Biochemist: The target is a BclA C-terminal domain-containing protein from Syntrophomonadaceae.

Target sequence: MKIWDISAGAQGVRYRQGRSKPAGHRKAKAGTNNRNINTSRTPLAGITPSESLEAPYLNTSSLGAWGYVYQLGSQTVAVGSNVTFTDNGPLNGIVHMPGGPTIEVTMDGVYKIEFAVYTSQNNPQDWAVVINGVARARFNSAGQTLVAATILNLNAQDRVTIRNVNTIPDPARLREGDVISAYVLIYKLDS

Starting minibinder: MKSKELNKKIQKAMQEFGKEIAKKDLTSEERDEIWDMMSKLARSASEEDFEKYEKELDEYLDKI

Structure prediction before any mutation:
């Protein structure tokens, strides 16, 4: 059993976002909601505009995320199986283990996900963008080439794969040679 | 040092480690360890954390 096939399981607790239990009705109180005593004295106390408008808000919102992963040479992808990618290109805020299928985002956000699959067979094939094991967007190729994209809201630690979702048992054979036969481009669109 | 410069350092390190990892013939356990270290590196929020995790992964890859 390969770790990147189960790397979501290797972290064990990384994607338990759906099981957040109410911690009772214990309110996390802002610890200093008192002592606005000075507000009644000086009507100008609310004017510190330039400092709060500029620095920390803009710097925080400018961080991005992007990733490029690709497959060199052939592979056979059975129905229900994910594409594996031999190589990493540039990665920022994205985790991928070379040779594995899984691409993990590290930040909440709105992401564009583009992928391509180039096969040696000339028959229609169905492919899906899969998030945490659930197909979120499905595409059909007309032949040997599929280039497709989608936009999805993702949470930190969400895991992206590209799956063969053919309705008949028809494995895909990716192109042979010293060529990119599949890739994923993923990047965060919101700031 | 600014956070944009830290992000550039992380990006470069992730790409360089990725090239090195792609050349290795790894066991399942080694792949687990490397995944955890890469994840920490990618999530680094300070120069101190980045340098710590970069060194940790570099030393691990040298041993295997």
């Amino acid at each position: 059993m390969k770790i990147w096939d189960i790397s979501a399981g290797a972290q064990g607790v990384r994607y338990r976002q759906g099981r957040s239990k109410p911690a009772g009705h214990r309110k996390a109180k802002a610890g200093t909601n008192n002592r606005n005593i000075n507000t009644s004295r000086t009507p100008l106390a609310g004017i510190t505009p330039s400092e709060s408008l500029e620095a920390p808000y803009l710097n925080t919102s400018s961080l991005g995320a992007w990733g490029y992963v690709y497959q060199l040479g052939s592979q056979t992808v059975a129905v229900g199986s994910n594409v594996t990618f031999t190589d990493n290109g540039p990665l920022n805020g994205i985790v991928h283990m070379p040779g594995g299928p899984t691409i993990e985002v590290t930040m909440d956000g709105v992401y564009k996900i583009e992928f391509a699959v180039y096969t040696s067979q000339n028959n229609p094939q169905d492919w899906a963008v899969v998030i945490n094991g659930v197909a979120r967007a499905r595409f059909n190729s007309a032949g040997q080439t599929l280039v497709a994209a989608t936009i999805l809201n993702l949470n930190a630690q969400d895991r992206v794969t590209i799956r063969n979702v053919n309705t008949i048992p028809d494995p895909a054979r990716l192109r042979e040679g010293d060529v990119i036969s599949a890739y994923v481009l993923i990047y965060k669109l919101d700031s | 040092m600014k956070s944009k410069e830290l992000n550039k350092k992380i990006q470069k390190a992730m790409q360089e480690f990725g090239k090195e990892i792609a050349k290795k013939d790894l066991t399942s356990e080694e792949r687990d360890e490397i995944w955890d270290m890469m994840s920490k590196l990618a999530r680094s929020a300070s120069e101190e954390d980045f340098e710590k995790y970069e060194k940790e992964l570099d030393e691990y890859l040298d041993k295997i």

Structural biologist: Every structure and binding outcome here is predicted from modeled complexes, not measured.

Biochemist: Does M38N in the binder bring about stronger binding than the starting design's?

Structural biologist: No, predicted binding weakens. M38, in helix 2, grazes the target's N88, V95 and H96, and the variant has no reliable pose. Shorter, polar asparagine may be a poor neighbor for that valine.

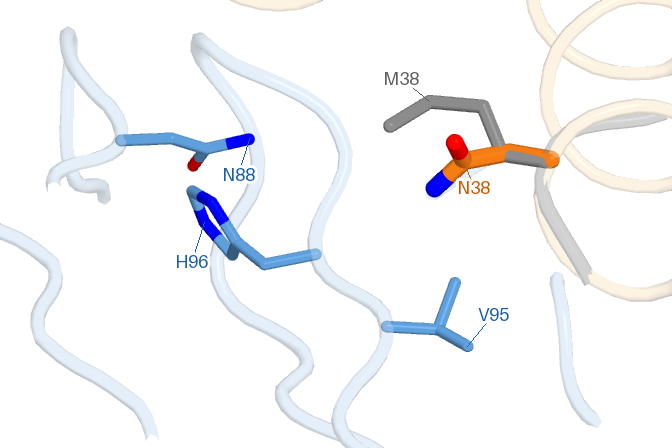
M38N overlaid on the earlier pose near target N88, V95 and H96, with the old side chain gray, the new orange and target residues blue. Dashes in these pictures mark polar contacts in a single prediction; a bond that most other predictions lack is treated as absent in the text.

Biochemist: If you tried A42R, what would you anticipate?

Structural biologist: A large predicted decline. This helix 2 alanine lightly brushes target V95 and T106. With arginine the model cannot place the binder confidently, perhaps because a long, charged side chain lacks room there.

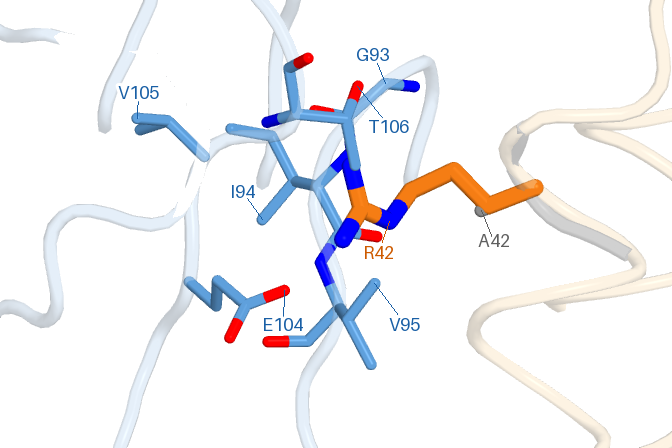
A42R overlaid on the earlier pose near target V95, E104 and T106.

Biochemist: Is binding preserved with Q11L+R31Y?

Structural biologist: No, it's predicted to fall. Q11 in helix 1 rests against target W66, and R31 in helix 2 against target W4 and M97. Both replacements are less polar, but without a dependable pose I can't blame either individually.

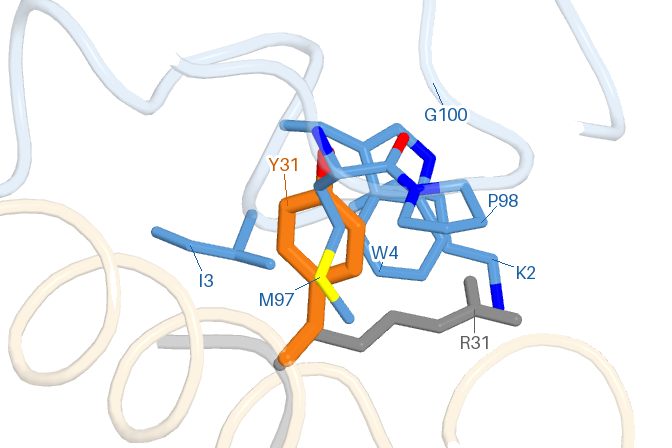
R31Y overlaid on the earlier pose near target W4, M97 and P98.

Biochemist: Does G18S undermine what the incumbent does well?

Structural biologist: No, it builds on it, with a large predicted gain, and becomes the incumbent. The helix 1 glycine hardly reaches target N88 and P98, whereas serine sits against N88 and hydrogen-bonds to it. The binder shifts, bringing its M38 onto target M97. A small hydroxyl probably anchors the helix without crowding it.

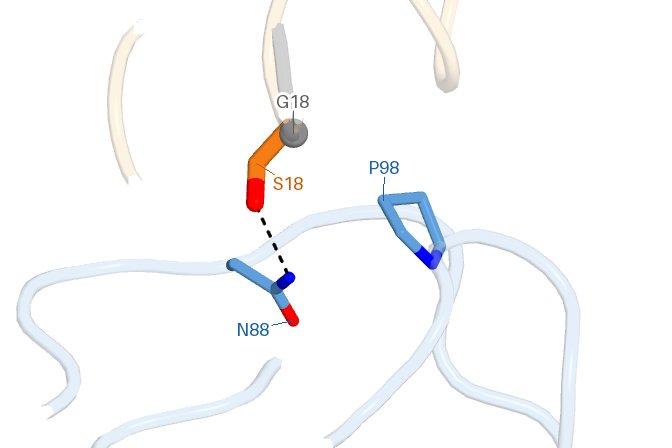
G18S near target N88 and P98, with the old binder overlaid on the new pose.

Biochemist: Does Q15T+S18V+R31M strengthen binding?

Structural biologist: No, predicted binding weakens sharply, and no convincing pose emerges. Q15 only skims target G89 and P90. Valine cannot make S18's hydrogen bond to target N88. Methionine might retain R31's contact with target M97, but not its hydrogen bond to the P98 backbone. Either loss could contribute.

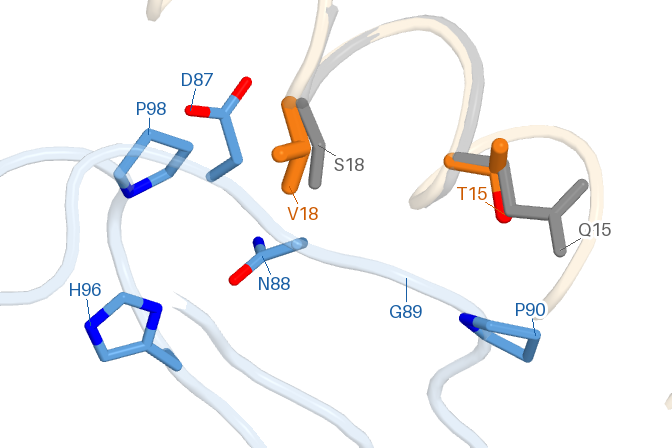
S18V and Q15T overlaid on the earlier pose near target N88, G89 and P90.

Biochemist: What would you expect from K2I+K63A?

Structural biologist: A predicted improvement, so both mutations carry forward. K2, in the binder's opening loop, has no lasting target contact, while isoleucine meets target L63, a natural hydrophobic pairing. Position 63, in helix 3, stays unengaged. The pose moves, and binder D58 loses its salt bridge to target R14. Neither mutation can take sole credit.

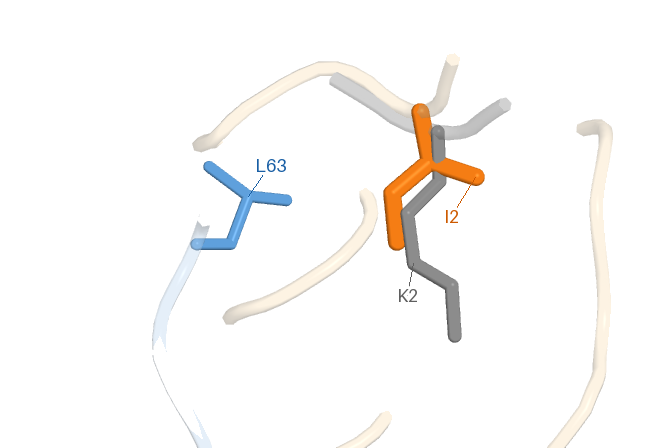
K2I beside target L63, with the old binder overlaid on the new pose.

Biochemist: Is binding preserved with D25G+R31Y+E54R?

Structural biologist: No, it's greatly reduced in the prediction. Binder positions 25 and 54 make no stable target contact either way. Y31 keeps arginine's contact with target M97 but loses the hydrogen bond to the P98 backbone. The binder repositions, its M14 reaching target V95 and its S39 bonding to target E104, but it gives up M38's contact with M97 and R43's salt bridge to E104. Those losses may outweigh the gains.

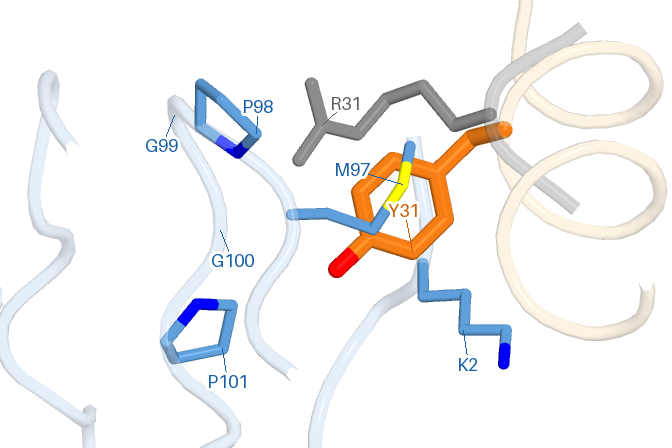
R31Y near target M97, P98 and G99.

Biochemist: Does E20V undermine the incumbent?

Structural biologist: No, it keeps pace in the prediction, and the incumbent stays. The pose shifts, but neither side chain at this helix 1 position holds a target contact, which may explain the indifference.

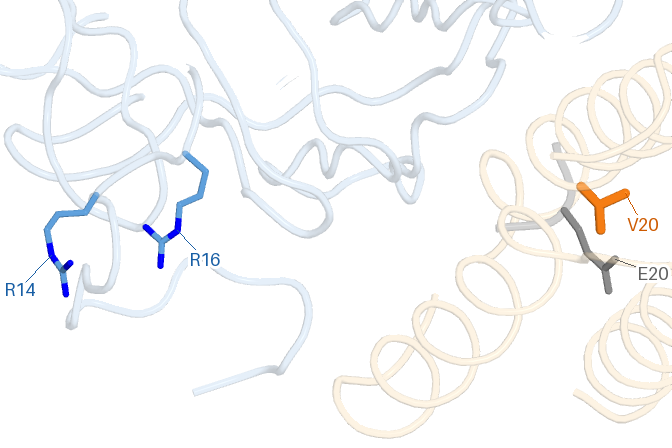
E20V with target R14 and R16.

Biochemist: Does R43N bring stronger binding?

Structural biologist: No, predicted binding is much weaker. R43, in helix 2, forms a salt bridge with target E104 and leans on T106. Asparagine keeps T106 and adds Q157, but offers E104 only a hydrogen bond. As the pose adjusts, binder S18 trades packing against target N88 for P98, which binder I21 leaves. Arginine's charge and reach probably both help here.

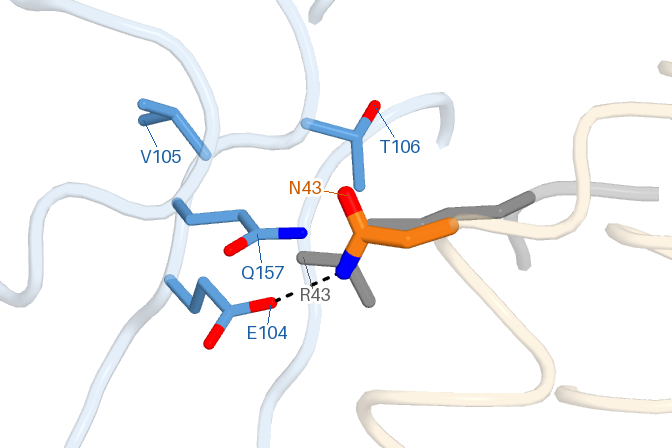
R43N near target E104, T106 and Q157.

Biochemist: What do you anticipate for Q11L+E33D+I34D?

Structural biologist: A steep predicted decline, with no trustworthy pose. In the incumbent, Q11 lies against target N92, E33 makes no persistent contact, and I34 nestles against target M97. Putting a carboxylate beside that methionine is a plausible cost, though Q11L also features in an earlier weakened variant.

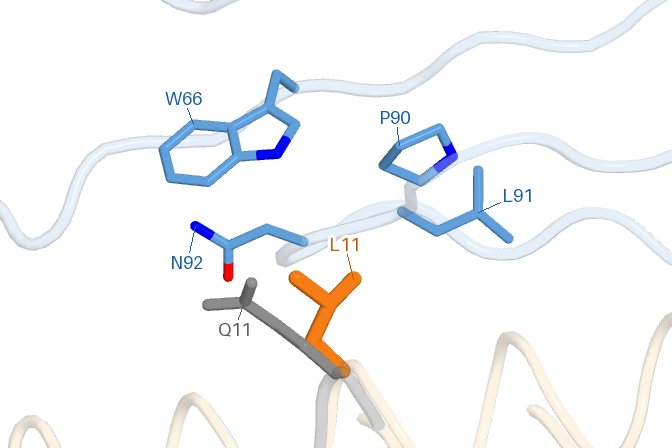
Q11L overlaid on the earlier pose near target W66, P90 and N92.

Biochemist: Is binding preserved with L6G?

Structural biologist: Yes, essentially preserved in the model, though the mutation isn't kept. This helix 1 position doesn't engage the target with either residue. The pose shifts and binder I2 leaves target L63, suggesting that contact is dispensable.

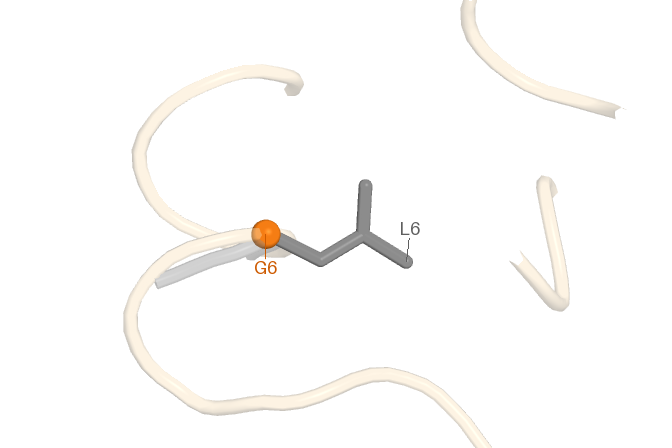
L6G, with the old binder overlaid on the new pose and no target residue close enough to draw.

Biochemist: Does A45Q undermine binding?

Structural biologist: No, it's predicted to keep pace, leaving the incumbent in place. The binder moves, but neither alanine nor the longer, polar glutamine finds a lasting target partner from this loop.

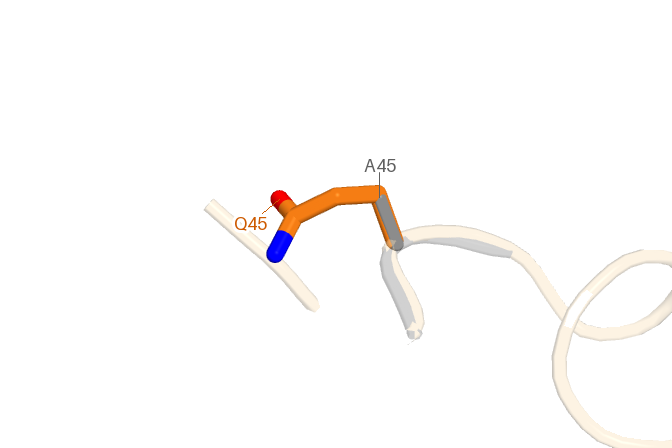
A45Q, with the old binder overlaid on the new pose and no target residue close enough to draw.

Biochemist: Does S18P+A42L+R43Q strengthen binding?

Structural biologist: No, predicted binding drops heavily, and the placement becomes uncertain. Proline removes the hydroxyl that bonds to target N88 and may distort helix 1. Leucine adds bulk beside target V95, and glutamine lacks the charge that pairs with target E104. Any of these could be responsible.

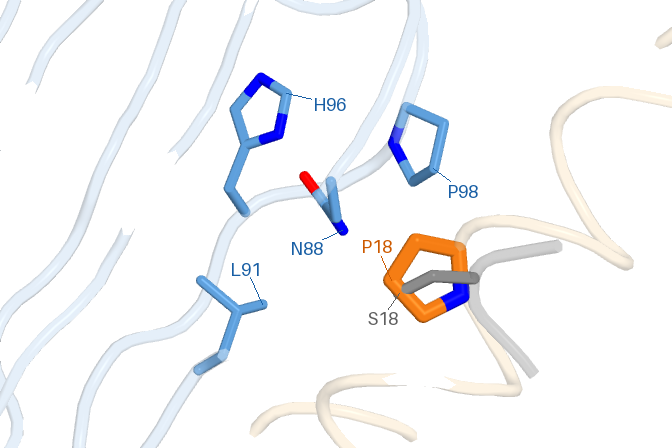
S18P overlaid on the earlier pose near target N88, H96 and P98.

Biochemist: If you tried W35F+E47Q+E59D, what would you anticipate?

Structural biologist: A predicted improvement, making this the incumbent. In helix 2, F35 retains tryptophan's contacts with target V95, M97, T102 and E104, exchanging H96 for R159. In helix 3, E47Q gives up a salt bridge to target R41, and position 59 remains unengaged.

Helix 1 resettles: Q11 hydrogen-bonds to the target's G93 backbone, M14 meets V95, and S18 shifts its packing from N88 to P98, while I21 leaves M97 and P98. The smaller ring may permit this fit, but no variant isolates it.

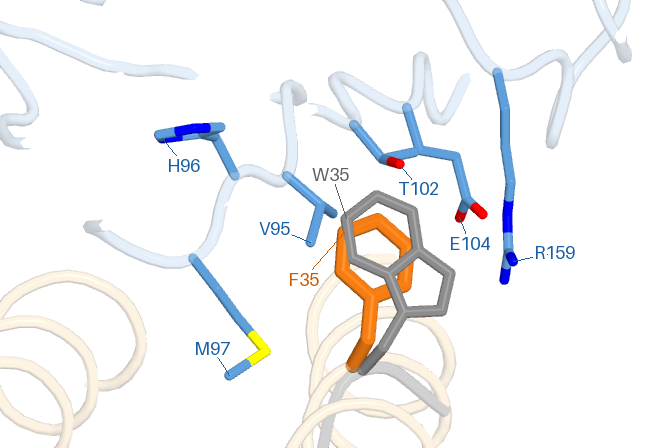
W35F near target V95, M97, E104 and R159, with the old binder overlaid on the new pose.

Biochemist: Is binding preserved with K4I+E54K?

Structural biologist: Yes, predicted binding is essentially unchanged, so the incumbent stands. The pose shifts, and binder position 4 swaps a glancing contact with target S62 for one with L63, probably too slight to matter. Position 54 has no steady target partner with either charge.

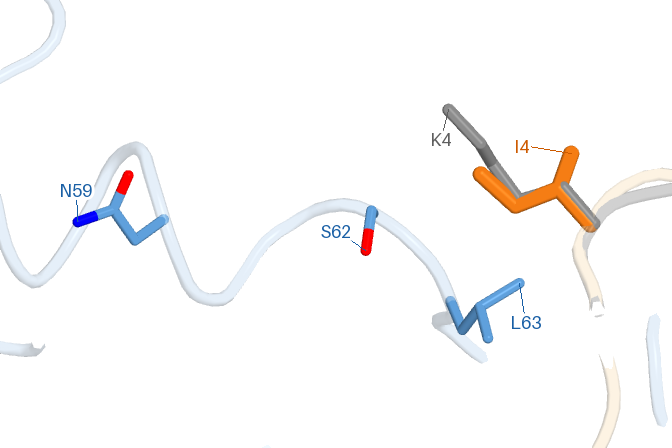
K4I near target N59, S62 and L63.

Biochemist: Which design comes out best overall?

Structural biologist: The one carrying K2I+G18S+W35F+E47Q+E59D+K63A. It has a confidently modeled interface and is predicted to bind far better than the start.

Final sequence: MISKELNKKIQKAMQEFSKEIAKKDLTSEERDEIFDMMSKLARSASQEDFEKYEKELDDYLDAI

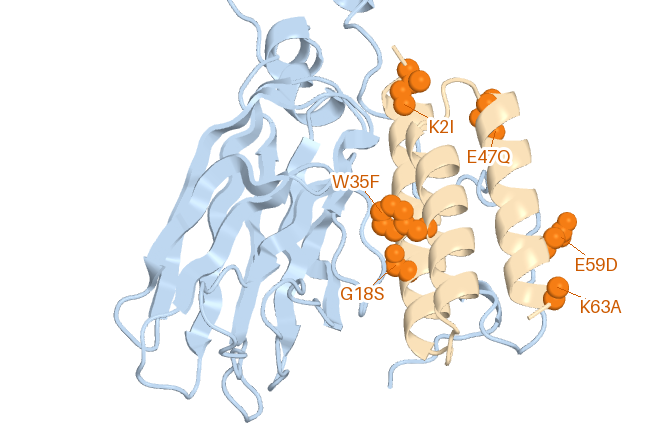
The final complex, with the target pale blue, the binder pale orange and side chains that differ from the start as orange spheres.

Biochemist: What does this target want from a binder?

Structural biologist: The predictions favor hydrophobic cover over the target's V95 and M97, supplied by binder M14, I34, M38 and an aromatic ring at 35. Around that, they favor polar partners: a small serine at 18 for target N88, glutamine at 11 for the G93 backbone, and arginine at 31 for the P98 backbone. Binder S39 and D36 pair with target E104 and R159. Arginine is also preferred at 43, although in the final model it lies against target T106 and Q157 without the E104 salt bridge.

The predictions argue against asparagine at binder positions 38 or 43, bulk at 42 and, less certainly, charge at 34 or proline at 18. Positions 4, 6, 20, 45 and 54 appear to tolerate change while offering little gain.